Researcher: The target is an N-acetyltransferase domain-containing protein from Bacteroidota, with this sequence: MPEIILKLEHCTLRPFTWADAKSLAKYANHYQVAAFLRPSFPQPFTRNDAEEYIYFCMHAQDAIVLAVQVNDEAIGSIGVQLVTFKGKQTWELGYWIGFPFWHKGIMNEAVKNFVRYLTSYLKTNEIIAKVYNLNIASIKVLQNNGFVRINSAETTRIRTGQLAEEWVFIKKL

The starting design is a 76-residue minibinder: MAGLGARLSRAERRRIRRIIRRALARRLPGALTPEMERLMREADESPEAFDRFIDHFYATAYRQLERFYFDWGRRR

Structure prediction before any mutation:
Amino acid sequence: MPEIILKLEHCTLRPFTWADAKSLAKYANHYQVAAFLRPSFPQPFTRNDAEEYIYFCMHAQDAIVLAVQVNDEAIGSIGVQLVTFKGKQTWELGYWIGFPFWHKGIMNEAVKNFVRYLTSYLKTNEIIAKVYNLNIASIKVLQNNGFVRINSAETTRIRTGQLAEEWVFIKKL
Amino acid sequence: MAGLGARLSRAERRRIRRIIRRALARRLPGALTPEMERLMREADESPEAFDRFIDHFYATAYRQLERFYFDWGRRR
Repeated sequence: MPEIILKLEHCTLRPFTWADAKSLAKYANHYQVAAFLRPSFPQPFTRNDAEEYIYFCMHAQDAIVLAVQVNDEAIGSIGVQLVTFKGKQTWELGYWIGFPFWHKGIMNEAVKNFVRYLTSYLKTNEIIAKVYNLNIASIKVLQNNGFVRINSAETTRIRTGQLAEEWVFIKKL
Repeated sequence: MAGLGARLSRAERRRIRRIIRRALARRLPGALTPEMERLMREADESPEAFDRFIDHFYATAYRQLERFYFDWGRRR
């Protein structure tokens, strides 16, 4: 598999390494990071959790998952996974970064360049993303990158105890 | 995954085995069958023994664990 490295203005997207476990555990271990991720996302997030995650990122078969690097540390993750959506296989985008790195344009830059790279590499005509409607910051990242909401909602209780709808976004490539 | 054991050092094979055992114990304990346990014990003996363990892991548990961990990266 070719090594994917995207050197950007505010971050680098690159494969995970075993050395990333320490910083990943530090930056993932925050309740606000966990609040809008799947309930299976650990809180607290430990070094053992990071090692397990890194293993699957390094050996992914139906996914491409990269570290988001700032100042030589992995501070988050961005990837696509092959899923079944409305009866066909589709790539689903997912991402997160540590709380200190929010609201600095980093994830917007990462999504823009990752999706651009994937357009040629995956030979796909669309990518989807799912996000809770309460996660305004993530919705803005998706909209800034040409994702459009399609009306598919499911009400659930998130980690904060609030009720939320899961919105599905699509980007045609 | 042909030849993964031969491409890794002994230390890397041991790290991977420890990580997989922990992941199974924590997330999918039903996959820790007597056969899986035997293959894990043997996996340190040679690259070929490691590959037999990995092949069994891929056949019985890999996809379910992969899905579990990649759900972490998907926002909700």

Where do they meet?

Modeller: Binder helix 1 lies against target W18, Y55 and an acidic patch of D49, E51 and E52. Helix 3 crosses target Y53 and F56, and the binder's tail reaches the strands around target E92 and Y95. All structures and changes in binding here are computed, not measured.

Researcher: What does I16L/R27Y/E66P/R74S do?

Modeller: Computed binding goes down sharply. Binder R27 loses its salt bridges to target D49 and E52, and S74 trades one to target E92 for contacts around Y95. Proline may distort helix 3, and the pose shifts, but no single mutation can be blamed.

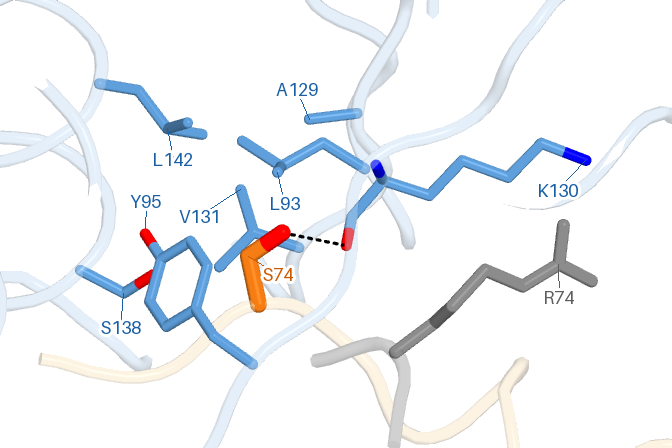
R74S near target Y95 and K130, with the old binder laid onto the new pose; old side chains are gray, new ones orange and target residues blue. In every panel, a dashed line is a polar contact in that particular model; some don't hold up in repeat predictions, and the text doesn't count them.

Researcher: And Y62V/Y69I?

Modeller: The predicted effect is negative. Binder V62 only grazes target F56 and lacks the tyrosine's hydrogen bond to the H59 backbone. I69 still meets target Y53 and F56, but cannot hydrogen-bond to E52.

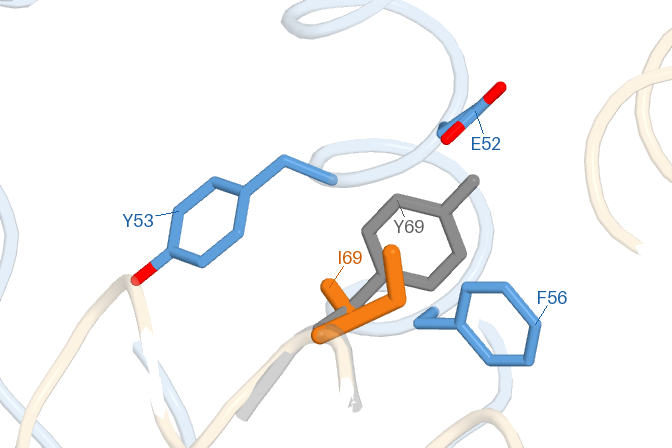
Y69I beside target E52, Y53 and F56.

Researcher: What about R15M/I20R/F57L/W72N?

Modeller: It comes out far behind in the prediction. Binder W72 nestles among target S40, F41, P42, F45, D49 and Y53, a pocket the small, polar asparagine hardly reaches. L57 also loses target F56, while M15 and R20 keep their partners.

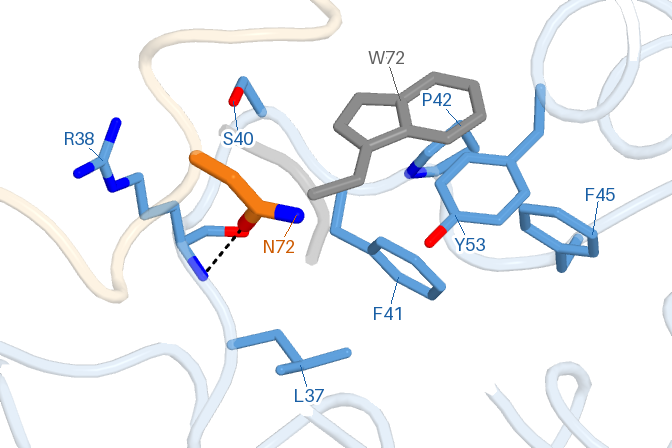
W72N beside target S40, F41, P42 and Y53.

Researcher: How does Y58I/R63K/G73K/R75Y fare?

Modeller: Predicted affinity is about the same. Binder K63 preserves the salt bridge to target D62, while I58 nearly loses Q61. K73 exchanges a backbone hydrogen bond with target Y95 for contact with E92, and Y75 settles against L37. Gains and losses may cancel, and the starting design stays.

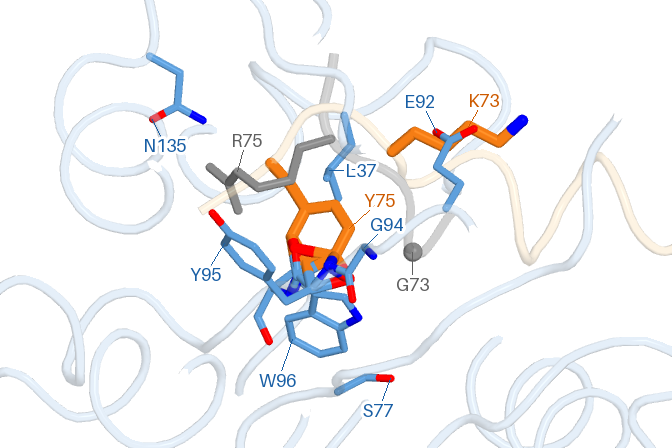
R75Y and G73K near target L37, E92 and Y95.

Researcher: What happens with Y62W/W72N?

Modeller: Computed binding goes down. Binder W62 covers target F56, H59 and A60, but N72 rests only against R38. Both variants with this asparagine vacate the pocket, suggesting a cost, though neither isolates it.

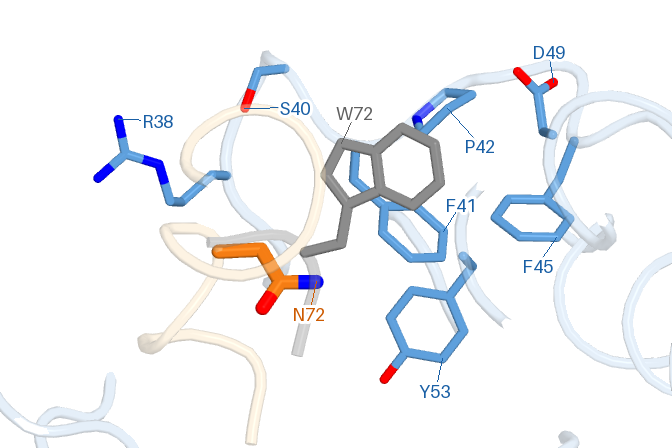
W72N with target R38, F41, F45 and Y53.

Researcher: And Y69L/R75I?

Modeller: This variant comes out behind in the prediction. Binder I75 gains firmer contact with target V131, but L69 loses Y53 and the hydrogen bond to E52. Neither leucine nor isoleucine has the hydroxyl that this acid seems to favor.

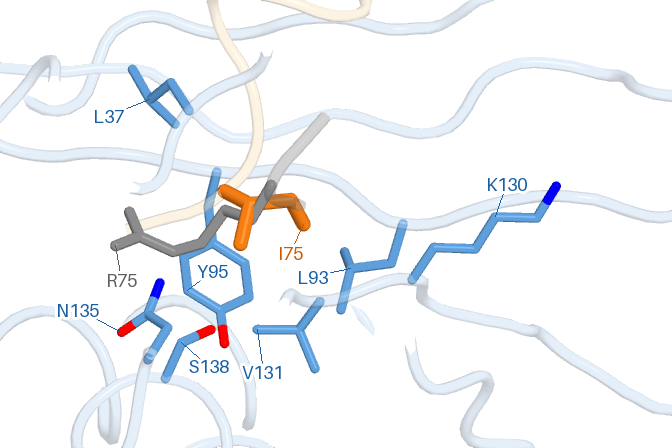
R75I near target L37 and V131.

Researcher: What does I19K/R26N do?

Modeller: Predicted affinity is much lower, and the binder cannot be placed reliably, so the new contacts are unknown. Binder I19 sits among target W18, E51, E52 and Y55, and R26 pairs with D49 and E52. Losing both a hydrophobic anchor and those salt bridges could unseat helix 1.

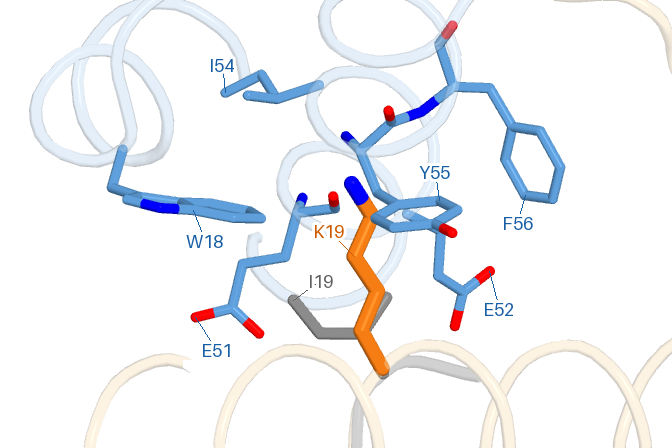
I19K near target W18 and Y55, with the variant laid onto the earlier design's pose.

Researcher: What about L4E/Y62F?

Modeller: The predicted effect is positive, making this the best design so far. Binder F62 keeps target F56 and Q61 and now lies against H59, so the ring seems more useful than the lost hydroxyl. E4, in the opening loop, only brushes target H59, though its share is not separated.

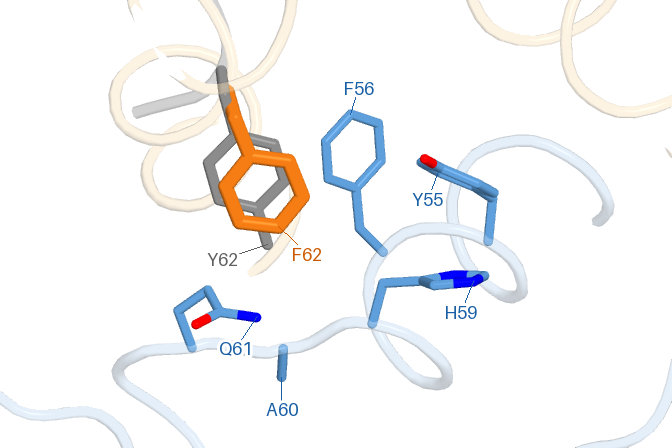
Y62F beside target F56, H59 and Q61.

Researcher: Building on that, what of Y58W/L65I/E66K/D71F?

Modeller: Predicted affinity is lower. Binder W58 hydrogen-bonds to target Y55, K66 pairs with D62, and I65 keeps F56. However, F71 gives up the salt bridge to target R38 while reaching F41 and Y53. The pose shifts and binder R27 loses its salt bridges, which may outweigh the gains.

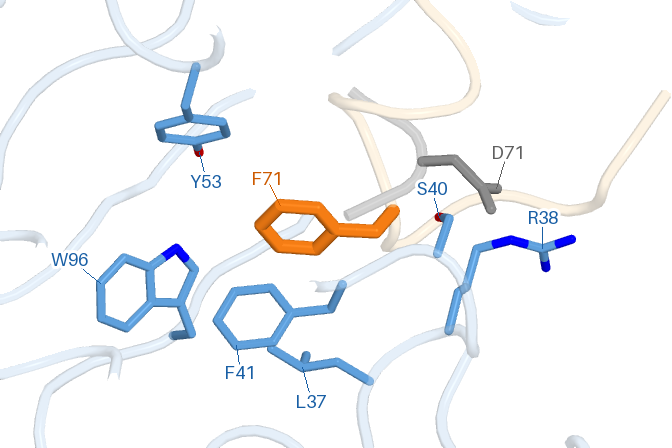
D71F near target R38, F41 and Y53.

Researcher: And R15F/A23H?

Modeller: Computed binding goes down steeply. Both helix 1 positions keep their partners, target W18 and E52, and F15 adds E51, so local contacts don't explain it. Farther away, binder F70 loses target F56, C57 and A60, perhaps because the bulkier residues disturb the fit.

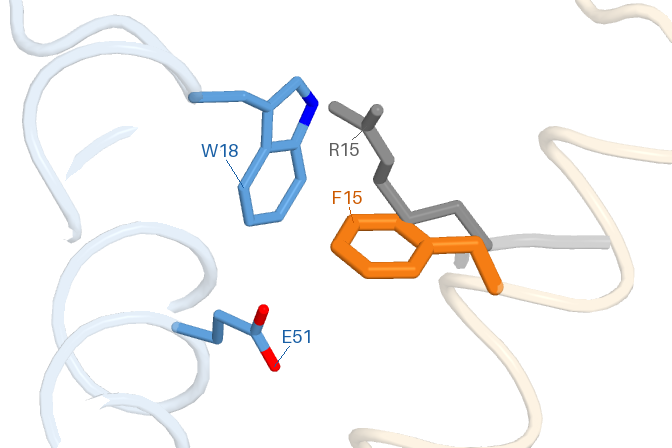
R15F beside target W18 and E51.

Researcher: How does Y58F/L65I/E66D/R75H do?

Modeller: It comes out behind in the prediction, although binder H75 gains hydrogen bonds to target R38 and E166. The shorter D66 loses those to the target backbone at Q61 and D62, and binder F70 slips off F56 and C57. A richer tail may not compensate for a loosened helix 3.

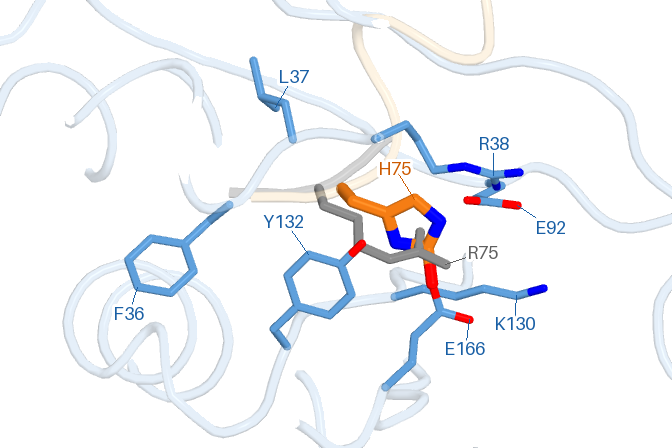
R75H near target R38, Y132 and E166.

Researcher: What about W72M/R74K?

Modeller: Computed binding is essentially unchanged, so neither is kept. Binder M72 retains target F41, P42 and Y53, suggesting that a hydrophobic chain can partly replace tryptophan. K74 keeps the salt bridge to target E92 and adds Q81 and G94, which could mask a loss.

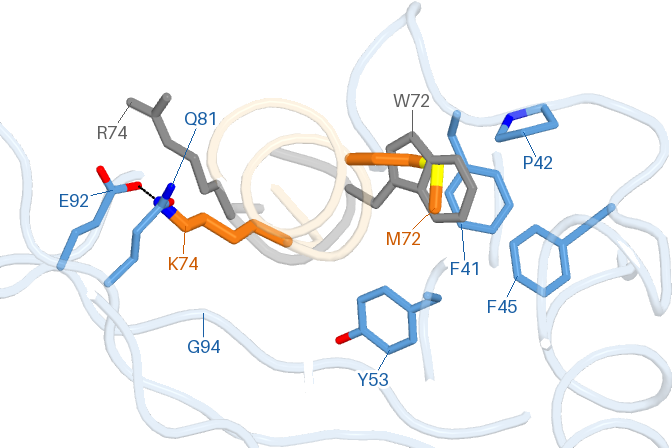
W72M and R74K near target F41, Y53, Q81 and E92.

Researcher: And M1T/Y58F?

Modeller: The predicted effect is neutral, and the best design so far stands. Binder residue 1 lets go of target H59, while the ring at 58 moves from Q61 to H59. Both positions appear tolerant.

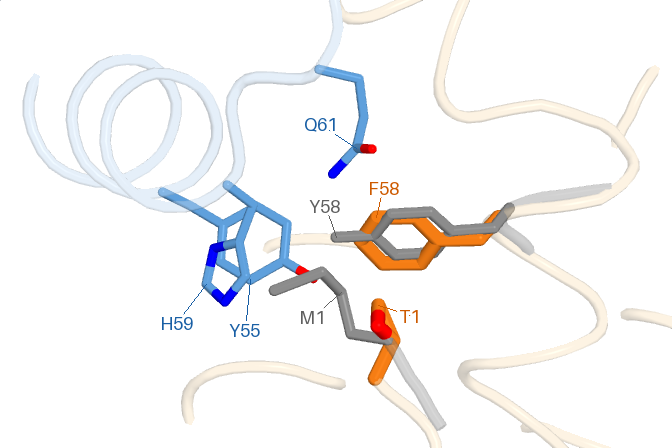
Y58F and M1T near target Y55, H59 and Q61.

Researcher: What does E66Q/R74F do?

Modeller: Predicted affinity is higher, and both mutations carry forward. Binder Q66 keeps a hydrogen bond to the target Q61 backbone without placing a negative charge beside D62. F74 gives up the salt bridge to target E92, but escapes the like-charged R38 and spreads over V65, G79 to Q81 and E92 to G94. Glycines leave room for a flat ring, though either mutation could drive the gain.

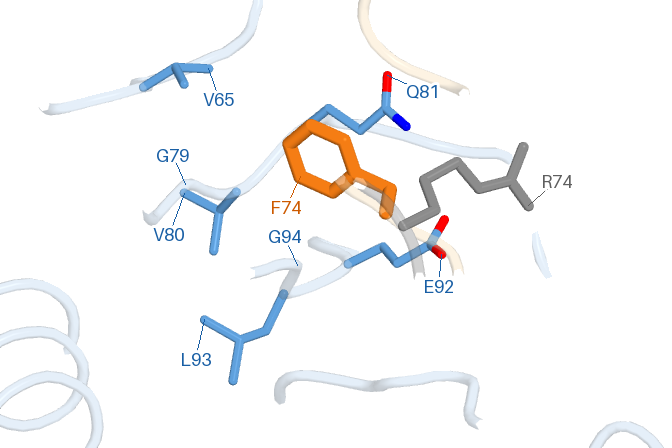
R74F against target V65, G79, Q81, E92 and G94.

Researcher: What about M1H/I16T/F70L/R75P?

Modeller: It comes out ahead in the prediction and is kept. Binder L70 still contacts target F56, C57 and V65, T16 keeps Y55, and H1 skims Q61. P75 rests against target L37 and Y95, losing a salt bridge to E166 but removing a positive charge near R38 and K130. That relief may help, but the credit cannot be divided.

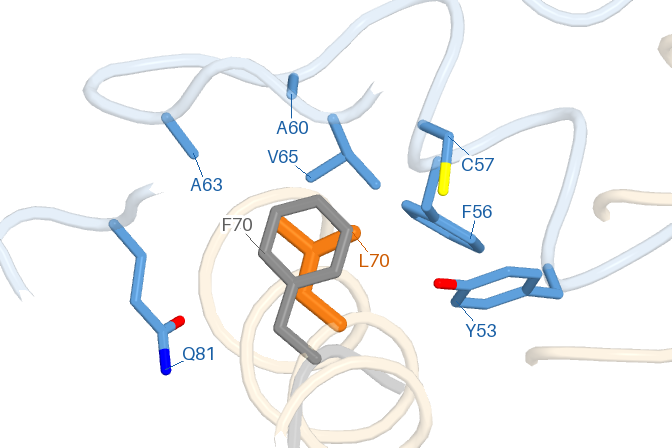
F70L beside target F56, C57 and V65.

Researcher: Which design is best overall?

Modeller: That one, with predicted binding far above the start and a confidently modelled interface. It carries M1H/L4E/I16T/Y62F/E66Q/F70L/R74F/R75P: HAGEGARLSRAERRRTRRIIRRALARRLPGALTPEMERLMREADESPEAFDRFIDHFYATAFRQLQRFYLDWGFPR

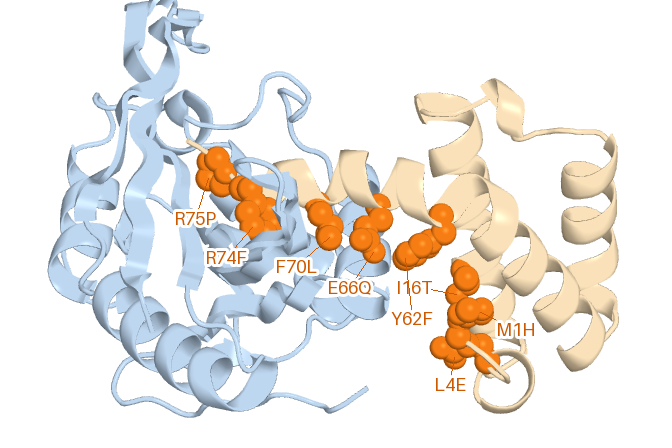
The final complex, with the target pale blue, the binder pale orange and side chains that differ from the start as orange spheres.

Researcher: What does this target want from a binder?

Modeller: On helix 1, the predictions favor hydrophobic I19 between target W18 and Y55, with arginines at 22, 26 and 27 facing the acidic patch. On helix 3, they favor F62, L65, Y69 and L70 around target F56, with Y69 hydrogen-bonding to E52. They also favor neutral, polar Q66 near target D62, acidic D71 against R38, and a large hydrophobic residue at 72 for the pocket by F41. In the tail, F74 suits the target's strands and P75 fits by L37. These preferences are inferred from combined mutations, as is what to avoid: asparagine at 72, aliphatic replacements at 69, proline at 66, bulky rings at 15 and 23 together, and stripping helix 1 of its hydrophobic anchor and salt bridges.